Client: The target is limonene-1,2-epoxide hydrolase from Sphingomonadales: MTPIETIEAFIAAWGEYDLEKIYSFMADDIEWTDIPLSTVRGIDQVRAKIAMFPGVEACGFETHHIAANGNVVLTERTDWFEMKGKRRTIRVMGTFELDEEGKIAKWRDYLDSAEFQREFGDLAGG

The starting minibinder is: SKKEAIEQAFFRLMKLFMQVYIQIKVKVTKKGQSEKVFKRIFRKELKKMRKEHKAFLEYIENQ

Predicted complex (target, then binder):
């Protein structure tokens, strides 16, 4: 698969919320960053980060634009999550760097922290 | 401003929440401990974080 096709399949796995399929795209030593919030390193920390949100009822990454430069894929997205009976959205610019095995080695999402606070802030309570 | 300081404090709380959750979850999982043990430890830490951050927000509002 091309780098773009790989990221499109990864996004589709998120749309199915198929966690084992999502993890299968990731390198064991992946670095995953939400720029204003957190960086997790390694698949164990990725699993823990996803487990933090056990109440995802549905989600999807609506991709508006996608482009590649070699093994780096760039996306403009609106991500949405249905959690606690409410659909929450966050606009992101994301980068994905694939390794030689075609796995995601680095995933970086750039987002607005005020928007994140508005959309997801009530989840911190509980 | 006070509004900006409160928003920054909330952002810091969210970062701490995520870091603490992830660290405890990884540790509990590696020890083979149950989700019930994780929830007990995390709820105790969440209470502590809310208490500590509440005092910080009050400090920011008094400036």
């Amino acid at each position: 698969m091309t780098p773009i096709e790989t990221i499109e399949a990864f996004i589709a796995a998120w749309g199915e919320y198929d966690l084992e399929k999502i993890y299968s795209f990731m390198a064991d030593d992946i670095e995953w960053t939400d720029i204003p919030l957190s960086t997790v390193r390694g698949i164990d920390q990725v699993r823990a980060k996803i487990a933090m949100f056990p109440g995802v009822e549905a989600c999807g990454f609506e991709t508006h634009h996608i482009a590649a430069n070699g093994n780096v894929v760039l996306t403009e997205r609106t991500d949405w999550f249905e959690m606690k009976g409410k659909r929450r959205t966050i606009r992101v610019m994301g980068t994905f760097e694939l390794d030689e095995e075609g796995k995601i080695a680095k995933w970086r999402d750039y987002l607005d922290s005020a928007e994140f606070q508005r959309e997801f802030g009530d989840l911190a309570g509980g | 401003s006070k509004k900006e300081a409160i928003e920054q404090a909330f952002f810091r709380l969210m970062k701490l929440f995520m870091q603490v959750y992830i660290q405890i979850k990884v540790k509990v999982t590696k020890k083979g401990q149950s989700e019930k043990v994780f929830k007990r430890i995390f709820r105790k830490e969440l209470k502590k974080m809310r208490k500590e951050h509440k005092a910080f927000l009050e400090y920011i509002e008094n400036q």

Consultant: All structures and binding effects here are computed predictions, not laboratory measurements.

Client: The first step is M14→F, in the binder's first helix, where methionine only grazes target L37 and F116. What happens?

Consultant: Computed binding is about level, so M14 stays. The variant has no reliable pose to show what the ring touches.

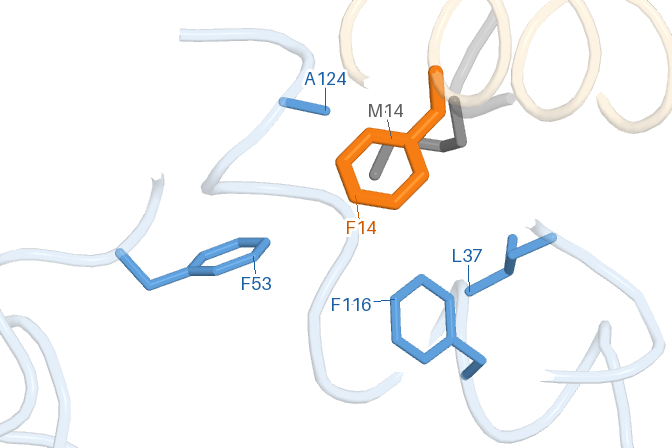
M14→F near target L37, F53, F116 and A124, with the old side chain gray, the new one orange and target residues blue. Here and below, any dashes link polar atoms that lie close in one sampled model; the text counts only contacts that most of the models share.

Client: Further along that helix, V26 rests against target D44 and Q45. What about V26→R?

Consultant: It is expected to hurt, and is dropped. Arginine might seem suited to the acidic D44, but no dependable pose emerges to support that pairing.

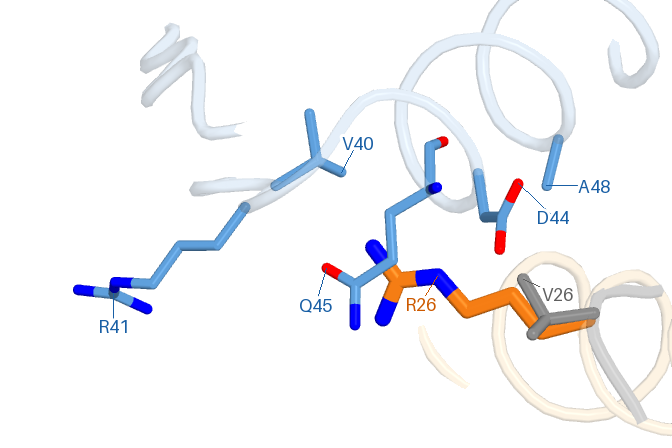
V26→R, overlaid on the earlier design's pose, near target R41, D44 and Q45.

Client: And F10→K, replacing a ring that lies against target Q117?

Consultant: Computed binding goes up, making this the baseline, the design that later substitutions build on. K10 only brushes Q117, while binder M14 now packs against it. A flexible, polar side chain may suit this polar spot better.

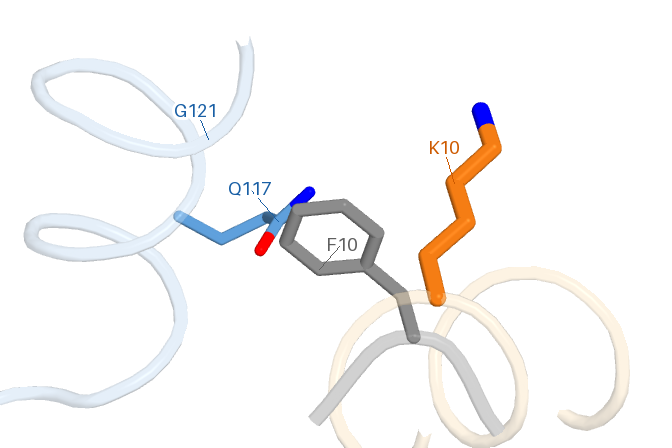
F10→K beside target Q117 and G121.

Client: M14 now touches target F116 and Q117. How does M14→H fare?

Consultant: Computed binding goes down sharply, so methionine remains. The pose is uncertain, but polar histidine may be a poor partner for the hydrophobic F116.

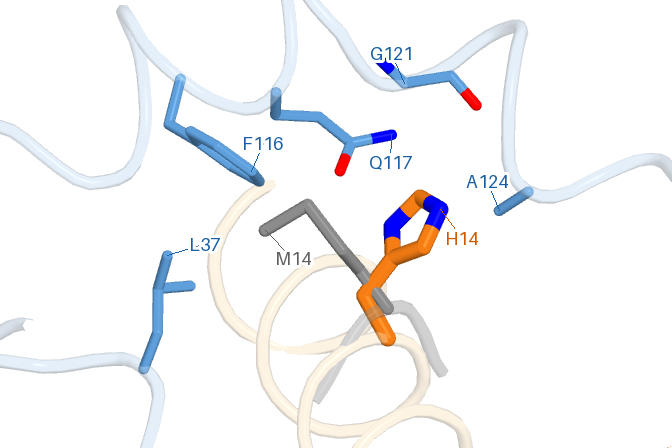
M14→H near target F116, Q117 and G121.

Client: What about M18→L, in the middle of the first helix, where methionine meets target M52?

Consultant: That is expected to hurt, and M18 stays. No trustworthy pose results, though branching may fit less well here than a flexible chain.

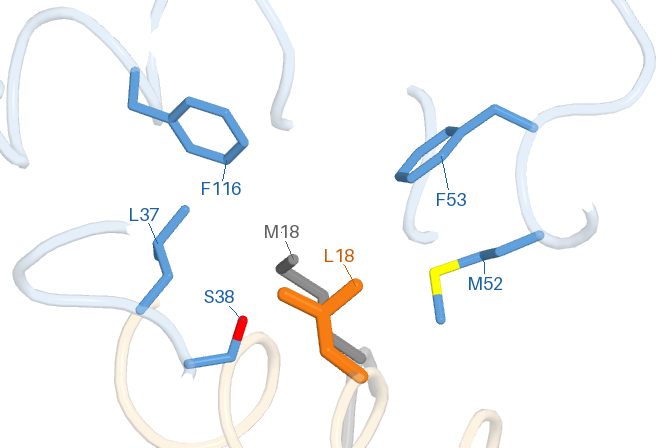
M18→L near target L37, M52 and F116.

Client: I24 has no consistent contact with the target. Does I24→V matter?

Consultant: Predicted binding hardly moves, and the baseline stands. Valine makes no lasting contact either, probably explaining the indifference.

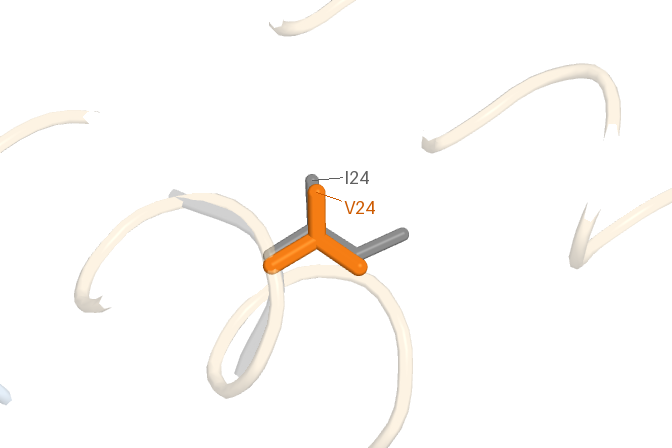
I24→V, with no target residue close enough to draw.

Client: Y21 touches target A51 and M52 and hydrogen-bonds to the A51 backbone. What does Y21→W do?

Consultant: Computed binding goes down, so tyrosine is retained. The larger ring may be hard to accommodate, although there is no reliable pose to confirm it.

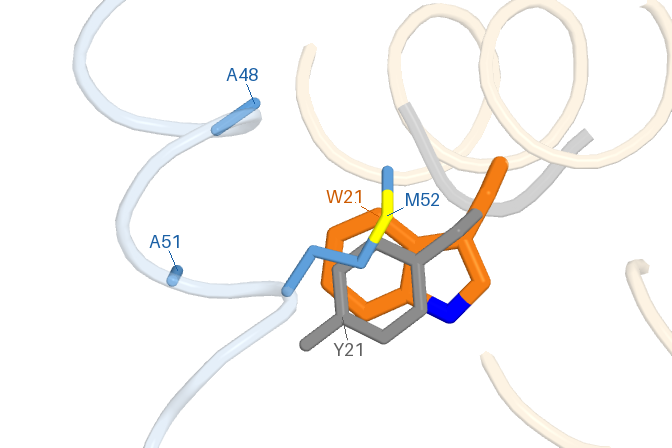
Y21→W beside target A48, A51 and M52.

Client: And F17→L, where the ring contacts target M52 and A124?

Consultant: The prediction is about the same, and F17 stays. Leucine has no steady target contact, and binder M14 loses its contact with target Q117, so the contacts don't explain the even result.

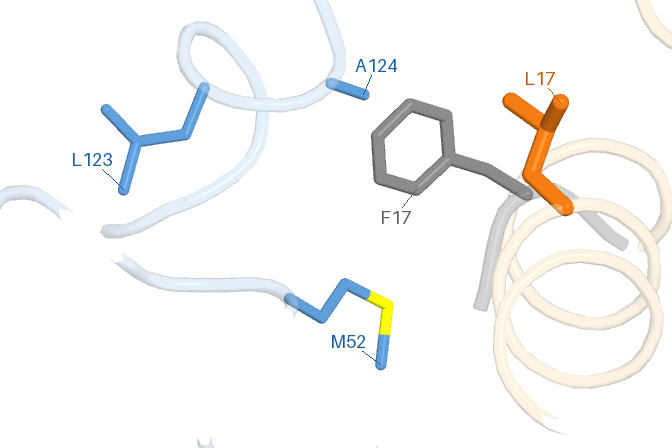
F17→L near target M52, L123 and A124.

Client: In the second helix, L46 makes no regular target contact. What about L46→Y?

Consultant: It is expected to hurt and is set aside. With the pose unresolved, the cause is unclear; tyrosine might disturb packing between the binder's helices.

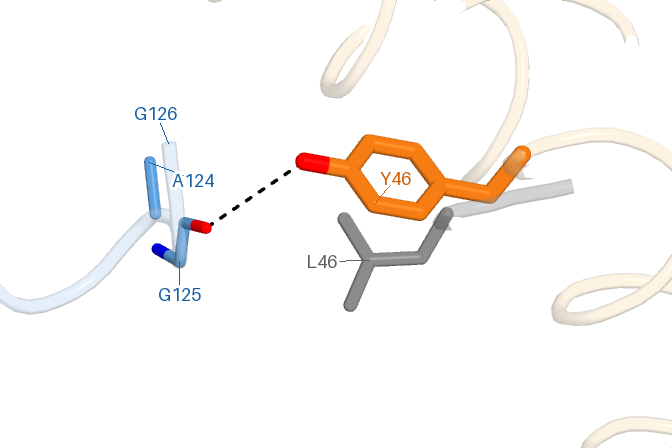
L46→Y near target A124, G125 and G126.

Client: L13, in the first helix, also lacks a steady contact. How does L13→F do?

Consultant: Computed binding goes up, and F13 joins the baseline. The ring reaches target A124 and G126, at the chain's end. In the binder's second helix, R50 gains a hydrogen bond to the A124 backbone and H53 meets G126. The larger side chain may help settle that tail against both helices.

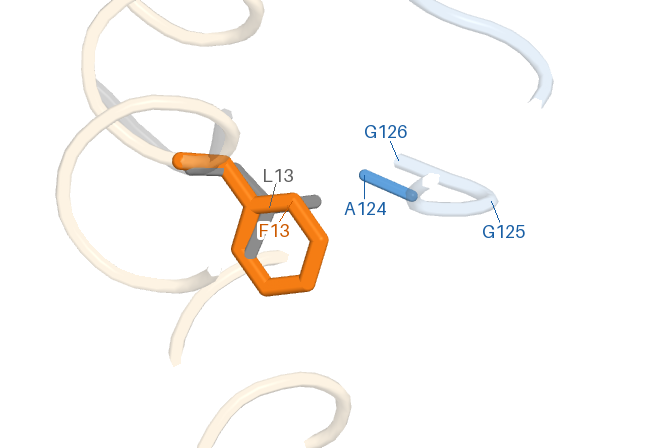
L13→F beside target A124, G125 and G126.

Client: What if F13→K replaces that ring on target A124 and G126?

Consultant: Computed binding goes down, so F13 stays. Lysine only skims target G125 and G126, binder R50 shifts its hydrogen bond to the G125 backbone, and binder H53 loses G126. A slender, charged chain probably offers the tail less packing surface.

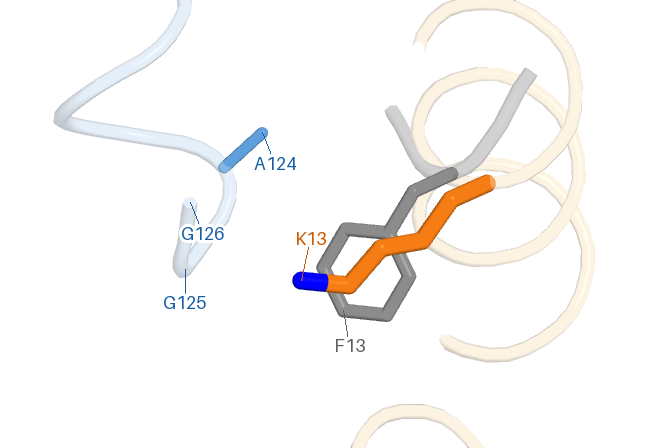
F13→K beside target A124, G125 and G126.

Client: M18 still lies against target M52. What about M18→V?

Consultant: Valine is expected to hurt and is not kept. It touches target L37 and M52, and binder M14 also gains L37, so lost contacts aren't the explanation. A short, branched side chain may fit poorly, and valine is less favorable in helices.

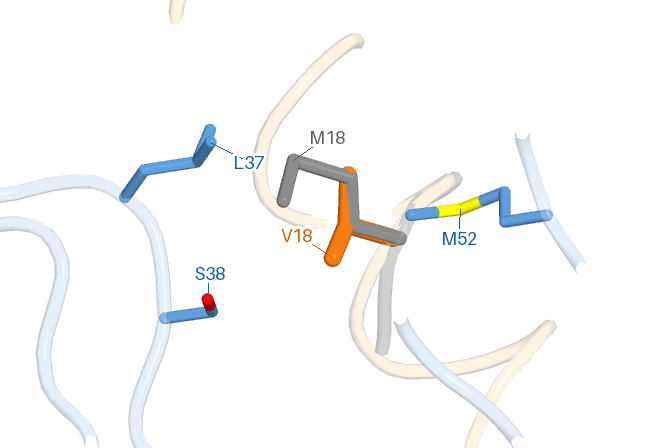
M18→V near target L37, S38 and M52.

Client: Its neighbor Q19 has no stable partner on the target. What comes of Q19→D?

Consultant: Computed binding goes up, and D19 is carried forward. Both D19 and binder K15 now hydrogen-bond to target S38, while binder M18 gains target F116. The short carboxylate may accept a bond from the serine while orienting K15, one helical turn away.

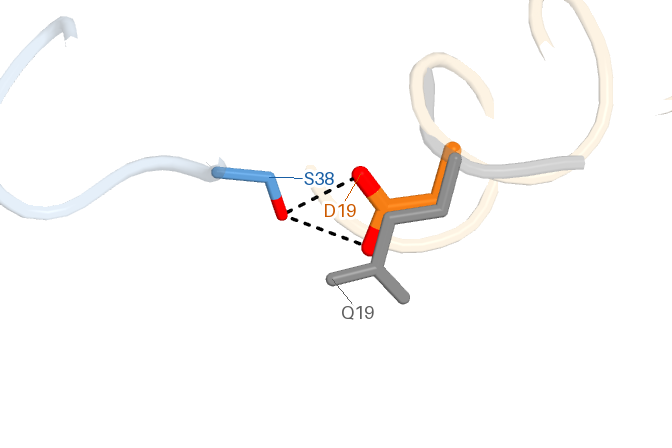
Q19→D beside target S38.

Client: Y21→F removes the hydroxyl from a residue that touches target A51 and M52 and bonds to the A51 backbone. What follows?

Consultant: Predicted binding is essentially unchanged, and Y21 remains. Phenylalanine keeps both packing contacts without the hydrogen bond, suggesting that the ring does most of the work.

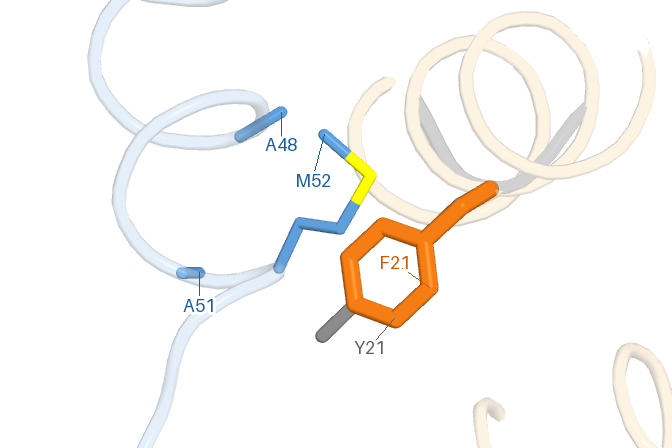
Y21→F beside target A48, A51 and M52.

Client: And F13→E, at the ring resting on target A124 and G126?

Consultant: Computed binding goes down steeply, so the baseline holds. Glutamate finds no steady contact, and binder R50 and H53 lose their hold on the tail, although binder V26 gains target D44. Besides removing the ring, it may bring negative charge near the target's terminal carboxylate.

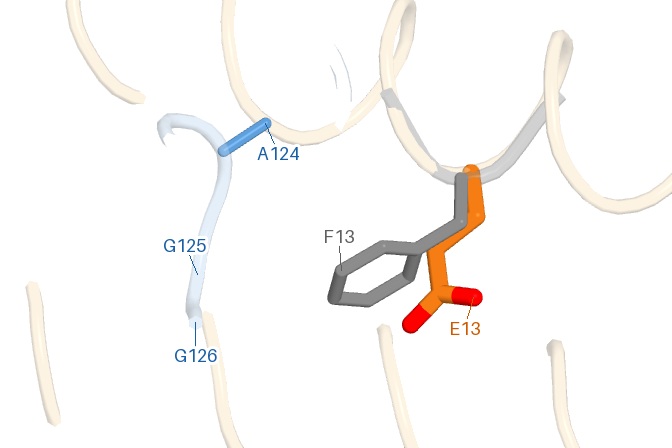
F13→E near target A124, G125 and G126.

Client: How about M14→L, where methionine sits against target F116 and Q117?

Consultant: This is expected to help, and becomes the baseline. Leucine keeps both contacts and adds target G121, while binder F17 gains target L123. Binder F13 and H53 lose target G126, and binder I22 loses target V40. A compact hydrophobic side chain may seat better against this target helix than methionine or either ring, outweighing those losses.

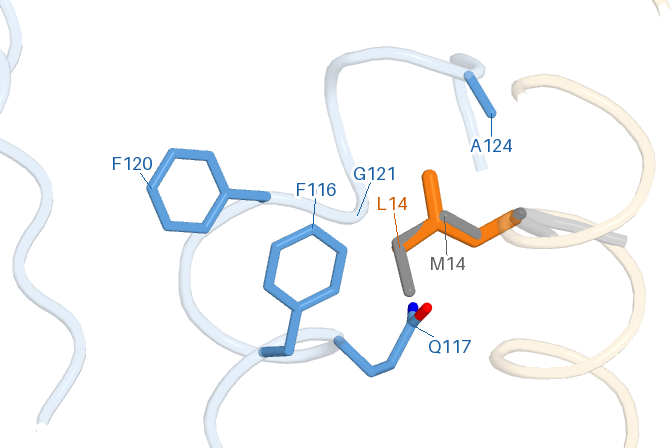
M14→L near target F116, Q117, F120 and G121.

Client: M18 now contacts target L37, M52 and F116. What does M18→L do in this setting?

Consultant: Computed binding goes down a long way, and M18 is kept. Leucine touches the same residues, and binder I22 regains target V40, so the contacts don't account for the drop. Together with the earlier leucine and valine results, it suggests a need for methionine's unbranched reach.

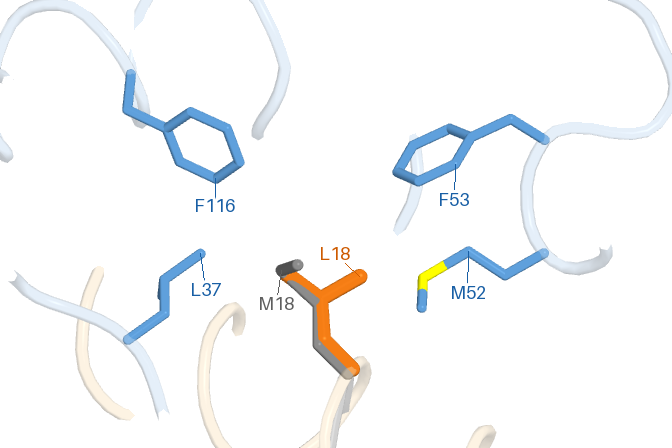
M18→L among target L37, M52, F53 and F116.

Client: And Y21→F on this baseline, with tyrosine still against target A51 and M52 and bonded to the A51 backbone?

Consultant: Again the prediction barely shifts, so Y21 stays. The ring still meets both residues, and the hydrogen bond appears dispensable.

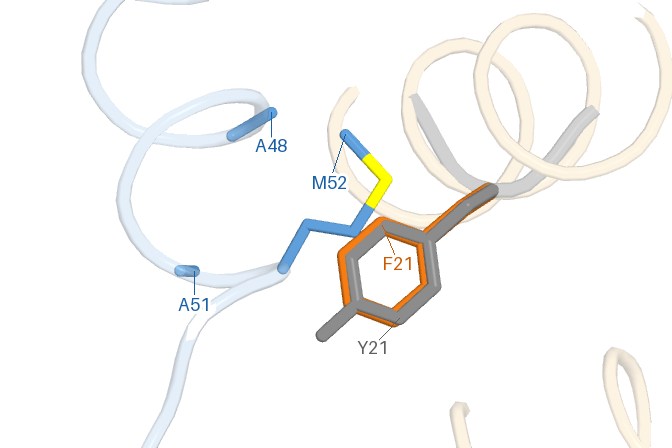
Y21→F near target A48, A51 and M52.

Client: Which design is best overall?

Consultant: The one carrying F10→K/L13→F/M14→L/Q19→D. Its predicted binding is far better than the starting design's, and its interface is modelled with confidence. Its sequence is: SKKEAIEQAKFRFLKLFMDVYIQIKVKVTKKGQSEKVFKRIFRKELKKMRKEHKAFLEYIENQ

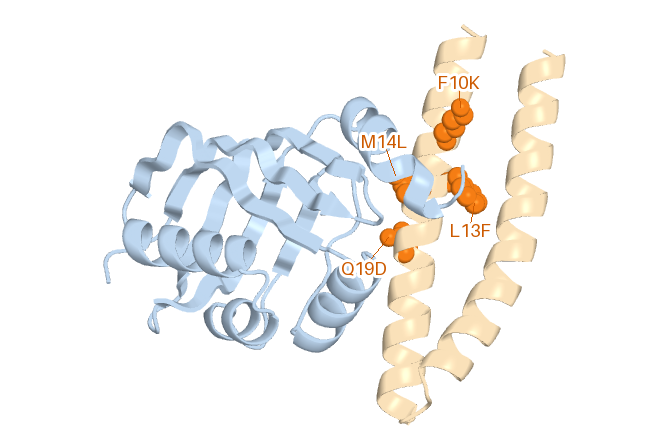
The whole final complex, with the target pale blue, the binder pale orange and side chains that differ from the start as orange spheres.

Client: So what does this target want from a binder?

Consultant: The predictions favor a helix with a hydrophobic face against target L37, M52 and F116. At its center, they prefer flexible methionine at binder position 18 and compact leucine at 14. Phenylalanine at 13 meets target A124, supported by a backbone hydrogen bond from binder R50, and either tyrosine or phenylalanine at 21 covers target A51 and M52. Polar partners suit polar side chains: aspartate at 19, with binder K15, for target S38, and lysine at 10 for target Q117.

Binder F11, I22 and K25 also make contacts, but no substitution tests them, while position 17 tolerates leucine and 24 tolerates valine. The predictions argue against charge at 13, histidine at 14, leucine or valine at 18, tryptophan at 21, arginine at 26 and tyrosine at 46. Side-chain shape seems to matter as well as hydrophobicity, since touching the same target residues does not ensure the same computed binding.